# Designing a minibinder against a Neoroseomonas carph-isopro domain-containing protein

The target is a carph-isopro domain-containing protein from Neoroseomonas.

Target sequence: MLDDIHISWIPLGMVLRELVSALGGQRVVAERLGVGVTAVSNWVVRDRVPAQHRLTLWQMALDAGLDWTPPGAEALRDKLRGASEAPEAA

Starting binder sequence: PPSPSEIRRILIRFLRRLMKQLTELLDRIQEEAKKGGIPIPEEALEKIQRAIFAILQAAVSVLIRRLRRQ

Here is the predicted structure of the unmutated complex.
């Protein structure tokens, strides 16, 4: 029980660096979003996406079948996980 | 009656479609603001995004209830 940190941290989703890499790299993501590569690099370092681009980036993740979820959508993510998980009472 | 994995697939497909419509709407609003020379401030975009997340949560909750009734 005390060692559950490993499990709950890793399966909660990918960080932005991993998402950007999986989508084809910083240049590909920058081109698709219409921003400079430096902007994407800064977001990756901060692990934070400006509000202007969060929905589009999330849509790109969903289209690629990736589990990245933007900050503020954690409740929605929990609903999706709960609907797909086996019953806890089992 | 749908299995948990079928429910997840239906929810993800619904979310993708609704997100696409909301993103296209936001893009149109931002384009009109740029044509007028007045870009939307970051604080306003934050409020719009939080409203969008609330709409998505409500829609997903309704769909889950509907799927579980069948």
């Amino acid at each position: 029980m005390l060692d559950d940190i490993h499990i709950s941290w890793i399966p909660l989703g990918m960080v932005l660096r991993e998402l950007v890499s999986a989508l084809g790299g910083q240049r590909v993501v920058a081109e698709r979003l219409g921003v400079g590569v430096t902007a994407v690099s800064n977001w990756v370092v901060r692990d934070r996406v400006p509000a202007q681009h969060r929905l589009t980036l999330w849509q790109m993740a969903l289209d690629a079948g990736l589990d990245w979820t933007p900050p503020g959508a954690e409740a929605l993510r929990d609903k999706l996980r709960g609907a797909s998980e086996a019953p806890e009472a089992a | 009656p749908p299995s948990p994995s079928e429910i997840r697939r239906i929810l993800i497909r619904f979310l993708r479609r609704l997100m696409k419509q909301l993103t296209e709407l936001l893009d149109r609003i931002q384009e009109e603001a740029k044509k007028g020379g007045i870009p939307i401030p970051e604080e306003a975009l934050e409020k719009i995004q939080r409203a969008i997340f609330a709409i998505l949560q409500a829609a997903v909750s309704v769909l889950i209830r509907r799927l579980r009734r069948q």

None of these binders has been made or tested, so every structure and binding effect is a prediction.

## Polar contacts on the two binder helices

Modeling suggests that with E46D+Q57H the binder keeps about the same affinity as the starting design. Both positions lie on binder helix 2. The shorter D46 preserves the salt bridge to target R54 but no longer rests against target A51. H57 settles against target A75 and K79, which the glutamine only grazes, while binder I12 loses contact with target L80. These gains and losses may cancel, and the starting design remains the current lead.

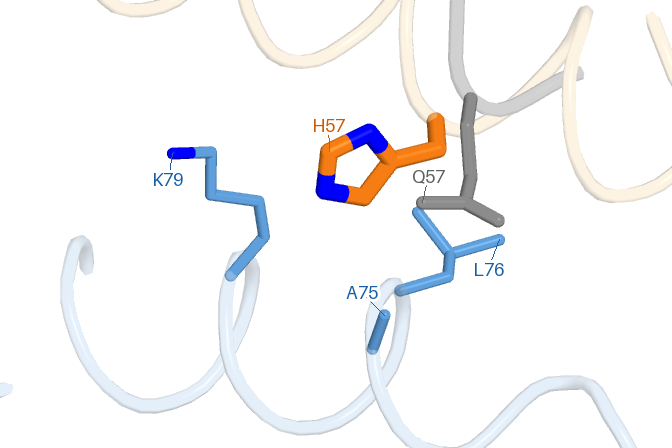
Q57H beside target A75, L76 and K79, with the old side chain in gray, the new one in orange and target residues in blue. Only one of the repeated predictions is pictured each time, with dashes for its possible hydrogen bonds; the text goes by what most predictions agree on, which may be fewer bonds.

L45R+Q49F is a predicted step back from the current lead. In the lead's helix 2, L45 lies against target Q52, and Q49 both touches and hydrogen-bonds to target R54. Phenylalanine cannot make that bond, and arginine brings positive charge near an already positive target residue. Either could hurt, but the variant has no reliable modeled placement to show which.

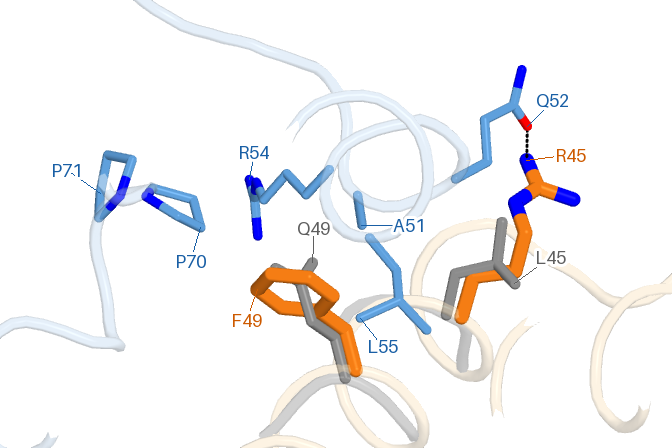
L45R+Q49F with target A51, Q52, R54, L55, P70 and P71.

The affinity of the P2L+R16K variant is predicted to stay about level with the current lead. Binder position 2 is in a loop and makes no lasting target contact as either residue. On helix 1, K16 reproduces the arginine's salt bridge to target D63 and its packing against target L62 and D63, although binder L15 loses touch with L62. Either positive side chain seems to serve here. Neither substitution is carried forward from this variant.

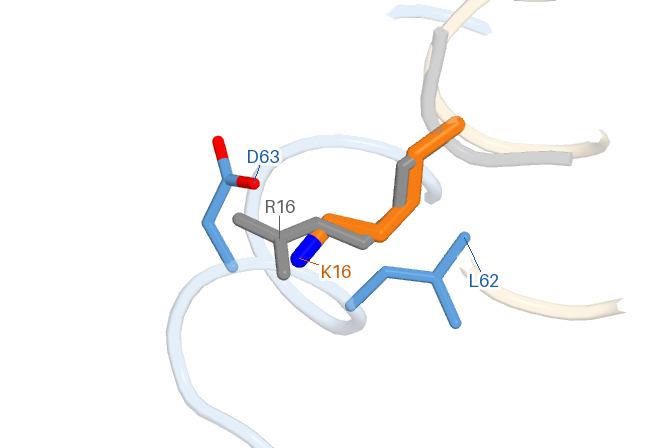
R16K beside target L62 and D63.

For E42Q+E46M, the computed binding outcome against the current lead is a large loss. In the lead's helix 2, E42 hydrogen-bonds to the backbone of target A51, while E46 touches A51 and forms a salt bridge with target R54. The variant cannot be placed with confidence. Removing both negative charges plausibly spoils the match to this positive patch, a reading consistent with the earlier tolerance of D46.

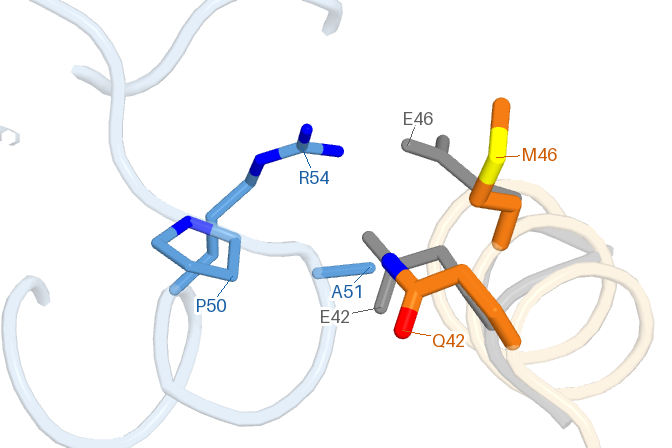
E42Q+E46M laid onto the earlier design's pose, with target P50, A51 and R54.

The E42I+Q49W variant is expected to bind worse than the current lead. Isoleucine's side chain cannot replace the hydrogen bond from binder E42 to target A51, and tryptophan puts a bulky ring where binder Q49 bonds to target R54. The new contacts are uncertain. Both aromatic replacements at position 49 accompany losses, which suggests a preference for a slim polar side chain, though neither is tried alone.

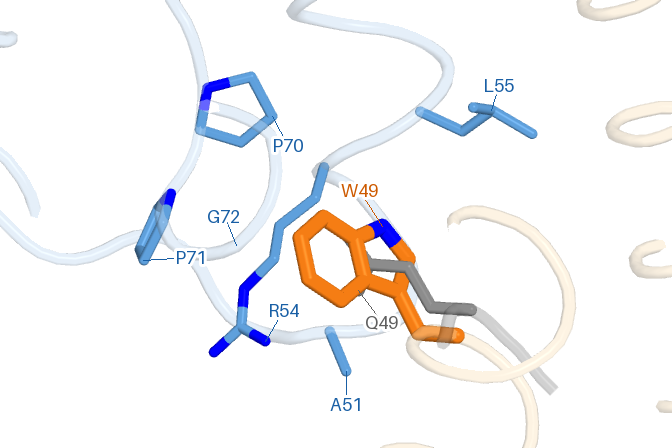
Q49W with target A51, R54, L55, P70, P71 and G72.

## Packing around target L80 and W58

The L11M+S61W variant is modeled to engage the target less strongly than the current lead. In the lead, L11 on helix 1 rests against target L80, and S61 on helix 2 hydrogen-bonds to target K79. Methionine is more flexible than leucine, and tryptophan replaces a small hydroxyl-bearing side chain with a large ring. Without a dependable bound structure, the loss cannot be assigned to either.

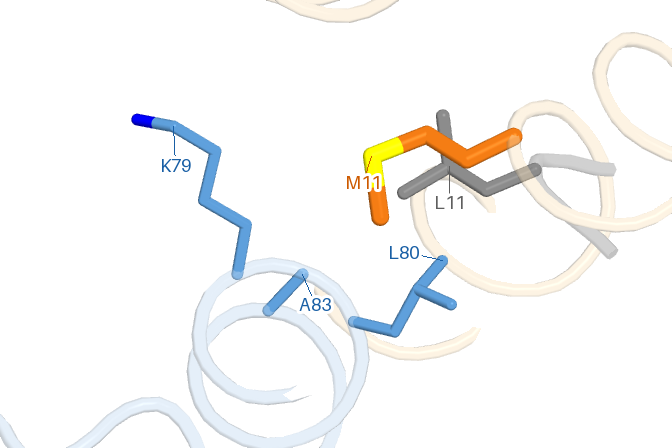
L11M beside target K79, L80 and A83.

Modeling suggests that Q30D+F53S costs the binder affinity relative to the current lead. Binder Q30, on helix 1, only brushes target Q52, but F53 on helix 2 spreads across target L55, W58, P70, G72 and A73. Serine is too small and polar to cover that largely nonpolar surface. This is a likely cause, although the variant's placement is unresolved and the new charge at position 30 may contribute.

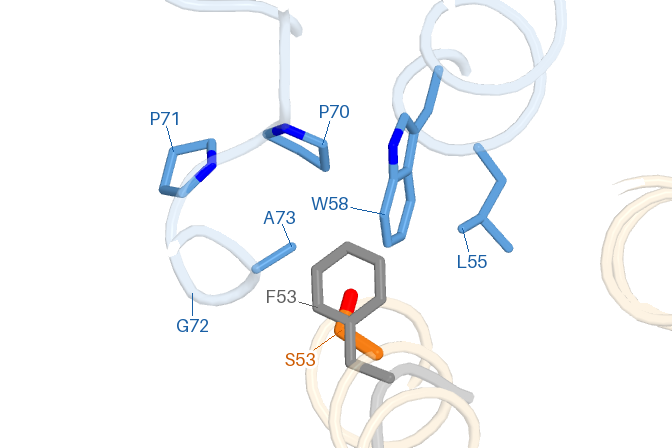
F53S with target L55, W58, P70, P71, G72 and A73.

P4V+L11W registers as a large predicted regression from the current lead. Near the start of the lead's helix 1, P4 meets target S84 and L11 meets target L80. No trustworthy pose emerges for the variant. Tryptophan may be too large for the space beside L80, and replacing proline may also alter how the helix begins.

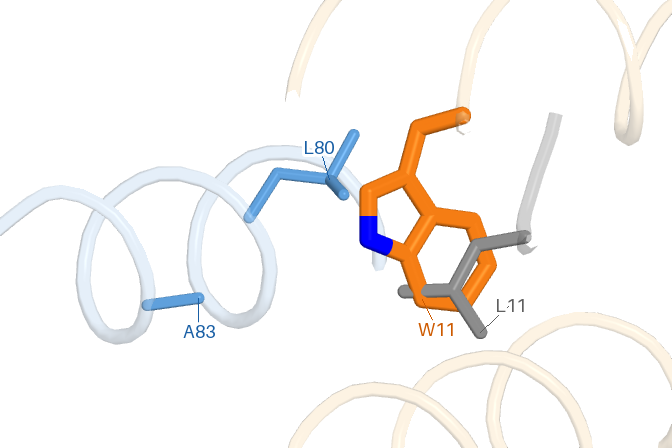
L11W beside target L80 and A83.

## Along the target helix from Q52 to D63, and its neighbors

The predicted affinity of the R16K+T23Q variant rises far above the current lead. On binder helix 1, T23 barely reaches target L55, T56 and Q59. The longer Q23 packs against L55 and hydrogen-bonds to target T56 and the backbone of target Q52. K16 keeps the salt bridge to target D63 and adds a backbone hydrogen bond with Q59. Elsewhere, binder I12 and L15 lose their contacts with target L80 and L76, respectively.

Since R16K makes little difference when paired with P2L, the reach of Q23 is the likelier explanation, though the two substitutions may act together. This variant becomes the current lead, and both are carried forward.

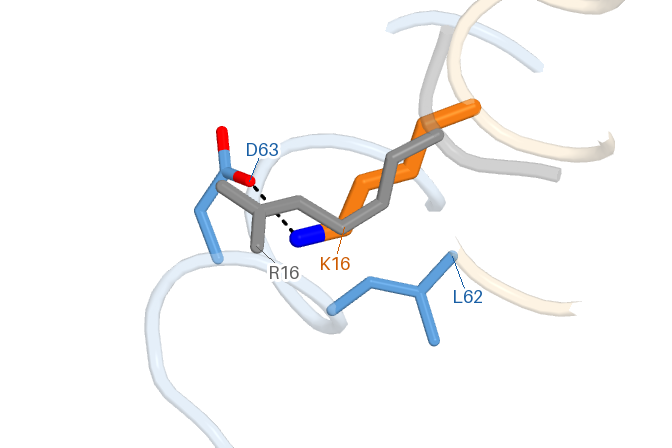
R16K with target L62 and D63.

Against this new lead, the computed outcome for E42P+V60P is a large loss. Binder E42 now only skims target P50 and A51, whereas V60 sits against target L76. Both positions are in helix 2, and proline lacks the backbone amide hydrogen that helical bonding requires. The variant has no convincing pose, but a distorted helix, especially at position 60, is a reasonable inference.

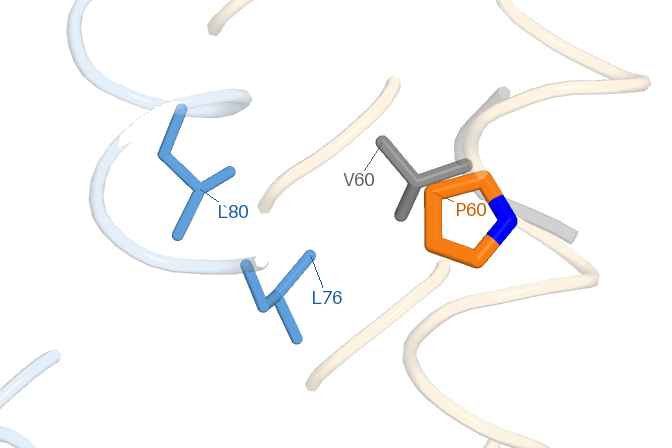
V60P beside target L76 and L80.

The K16A+K20R variant is predicted to bind worse than the current lead. On binder helix 1, A16 gives up the lysine's salt bridge to target D63, its packing against target L62 and its hydrogen bond with target Q59. R20, like K20 before it, hardly touches Q59. The loss therefore probably comes from position 16, and a positive charge one turn away does not appear to compensate.

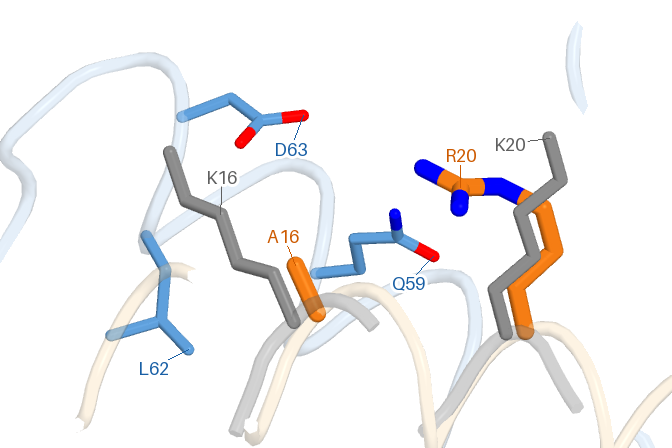
K16A+K20R with target Q59, L62 and D63.

The Q30N+F53K variant is expected to engage the target less strongly than the current lead. In this lead, binder Q30 touches and hydrogen-bonds to target Q52, but the shorter N30 holds no steady contact. Binder F53 covers target W58, P70, G72 and A73, of which K53 retains only A73. Contacts also shift at binder L15, Q49 and L56, with both gains and losses. Shorter reach at position 30 and a charge on a nonpolar surface could each contribute.

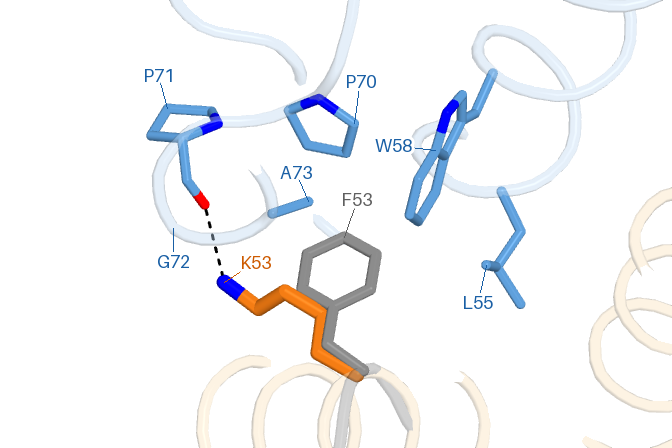
F53K with target L55, W58, P70, P71, G72 and A73.

Modeling suggests that with K16H+Q30S the binder loses affinity relative to the current lead. H16 touches target Q59 and hydrogen-bonds to target D63, but histidine is mostly uncharged at neutral pH, and the salt bridge disappears. S30 loses the contact with target Q52. A new hydrogen bond from binder Q49 to the backbone of target A51 apparently does not make up the difference.

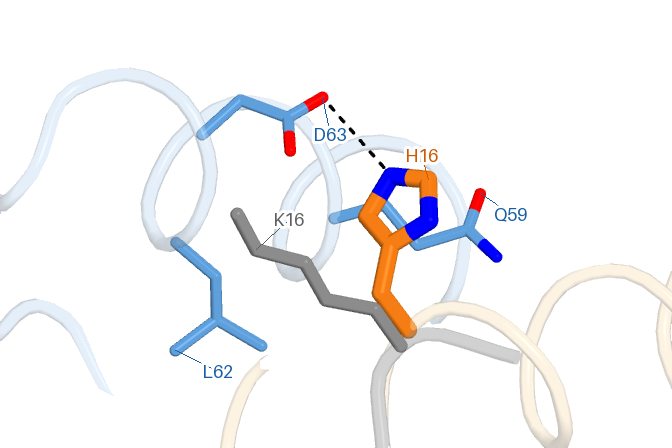
K16H beside target Q59, L62 and D63.

M19I+R68Q is a computed regression from the current lead. M19, on binder helix 1, extends across target L55, W58, Q59 and L62, while the shorter, branched I19 reaches only L55 and W58. At the end of helix 2, R68 hydrogen-bonds to the backbone of target G82, whereas Q68 merely grazes target A83. Both substitutions remove contacts, so either may account for the loss.

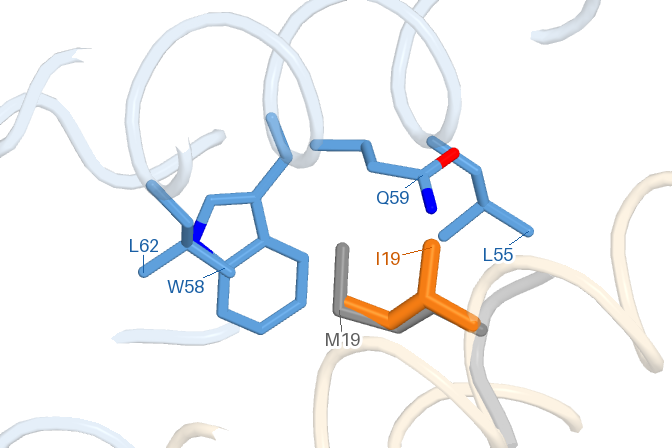
M19I with target L55, W58, Q59 and L62.

The affinity of the Q30I+F53L variant is predicted to rise above the current lead. Binder I30 stays against target Q52 without the hydrogen bond. L53 keeps target G72 and A73 but leaves W58 and P70. Binder Q49 and L56 also lose their packing against target A51 and L76, respectively, so the contacts do not explain the gain.

One possibility is that I30 offers useful nonpolar bulk that aspartate, asparagine and serine lack, while L53, unlike serine or lysine, keeps its site hydrophobic. Both substitutions pass into the current lead.

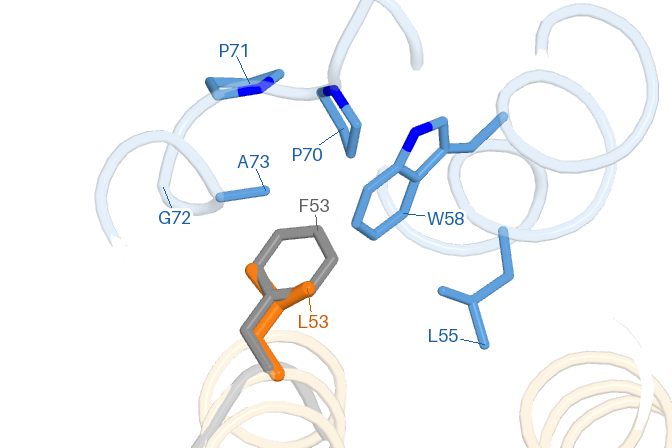
F53L with target L55, W58, P70, P71, G72 and A73.

## The target's C-terminal helix

For L11A+Q57H, the predicted binding outcome against the current lead is a gain. Binder A11 only brushes target L80, where leucine packs, but binder R8 now meets L80 and P4 reaches target E85 and A86. H57 lies against target A75 and L76, in place of the glutamine's contact with target K79. Binder I7 loses target A83, and binder S61 loses its hydrogen bond to K79.

A smaller residue at position 11 may let helix 1 settle differently, which would fit the losses in the methionine and tryptophan variants. Q57H also appears in the roughly neutral first variant, but with a different partner and background, so neither substitution can take sole credit. Both are kept.

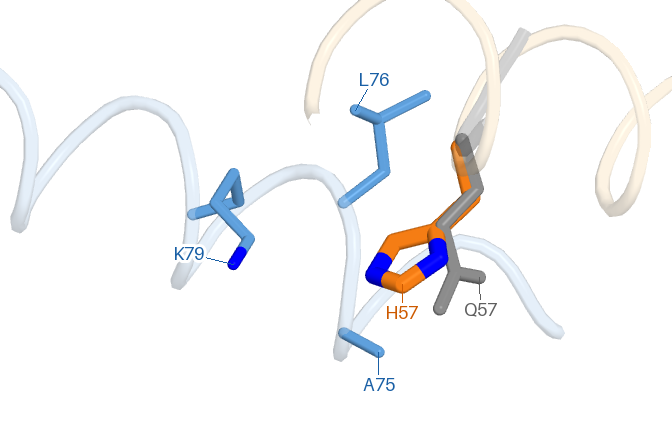
Q57H with target A75, L76 and K79.

## The whole interface

The best design overall carries L11A+R16K+T23Q+Q30I+F53L+Q57H. It is predicted to bind far better than the starting design, and its interface is modeled with confidence.

Final binder sequence: PPSPSEIRRIAIRFLKRLMKQLQELLDRIIEEAKKGGIPIPEEALEKIQRAILAILHAAVSVLIRRLRRQ

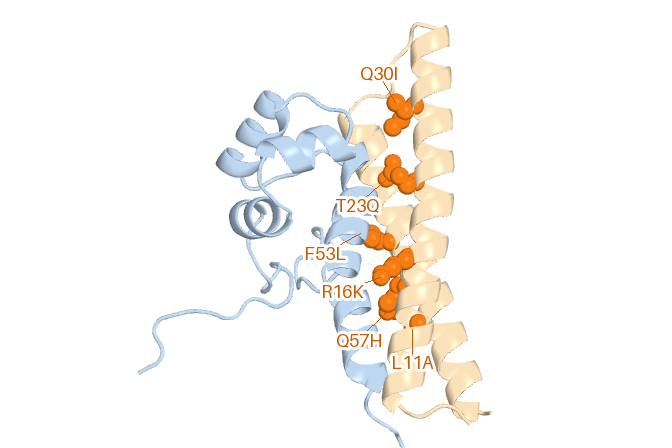
The final complex, with the target in pale blue, the binder in pale orange and the side chains that differ from the start as orange spheres.

On binder helix 1, the predictions favor a positive side chain at position 16 for target D63, a long, flexible hydrophobic one such as methionine at 19 for target L55, W58 and L62, and glutamine at 23 to reach the backbone of target Q52. Alanine at 11 and isoleucine at 30 suit the flanks.

On binder helix 2, they favor an acidic residue at 46 for target R54, and hydrogen-bonding side chains at 42 and 49 for the backbone of target A51. Hydrophobic residues at 52, 53, 60 and 64 continue the interface, with histidine at 57 against target A75 and L76, and arginine at 68 bonding to the target's backbone near its C-terminus.

Because the substitutions come in pairs, each preference is an inference. The predictions argue against removing the charge at binder position 16 or 46, placing bulky rings at 11 or 49, using short polar residues at 30, putting a polar or charged residue at 53, and introducing proline into helix 2.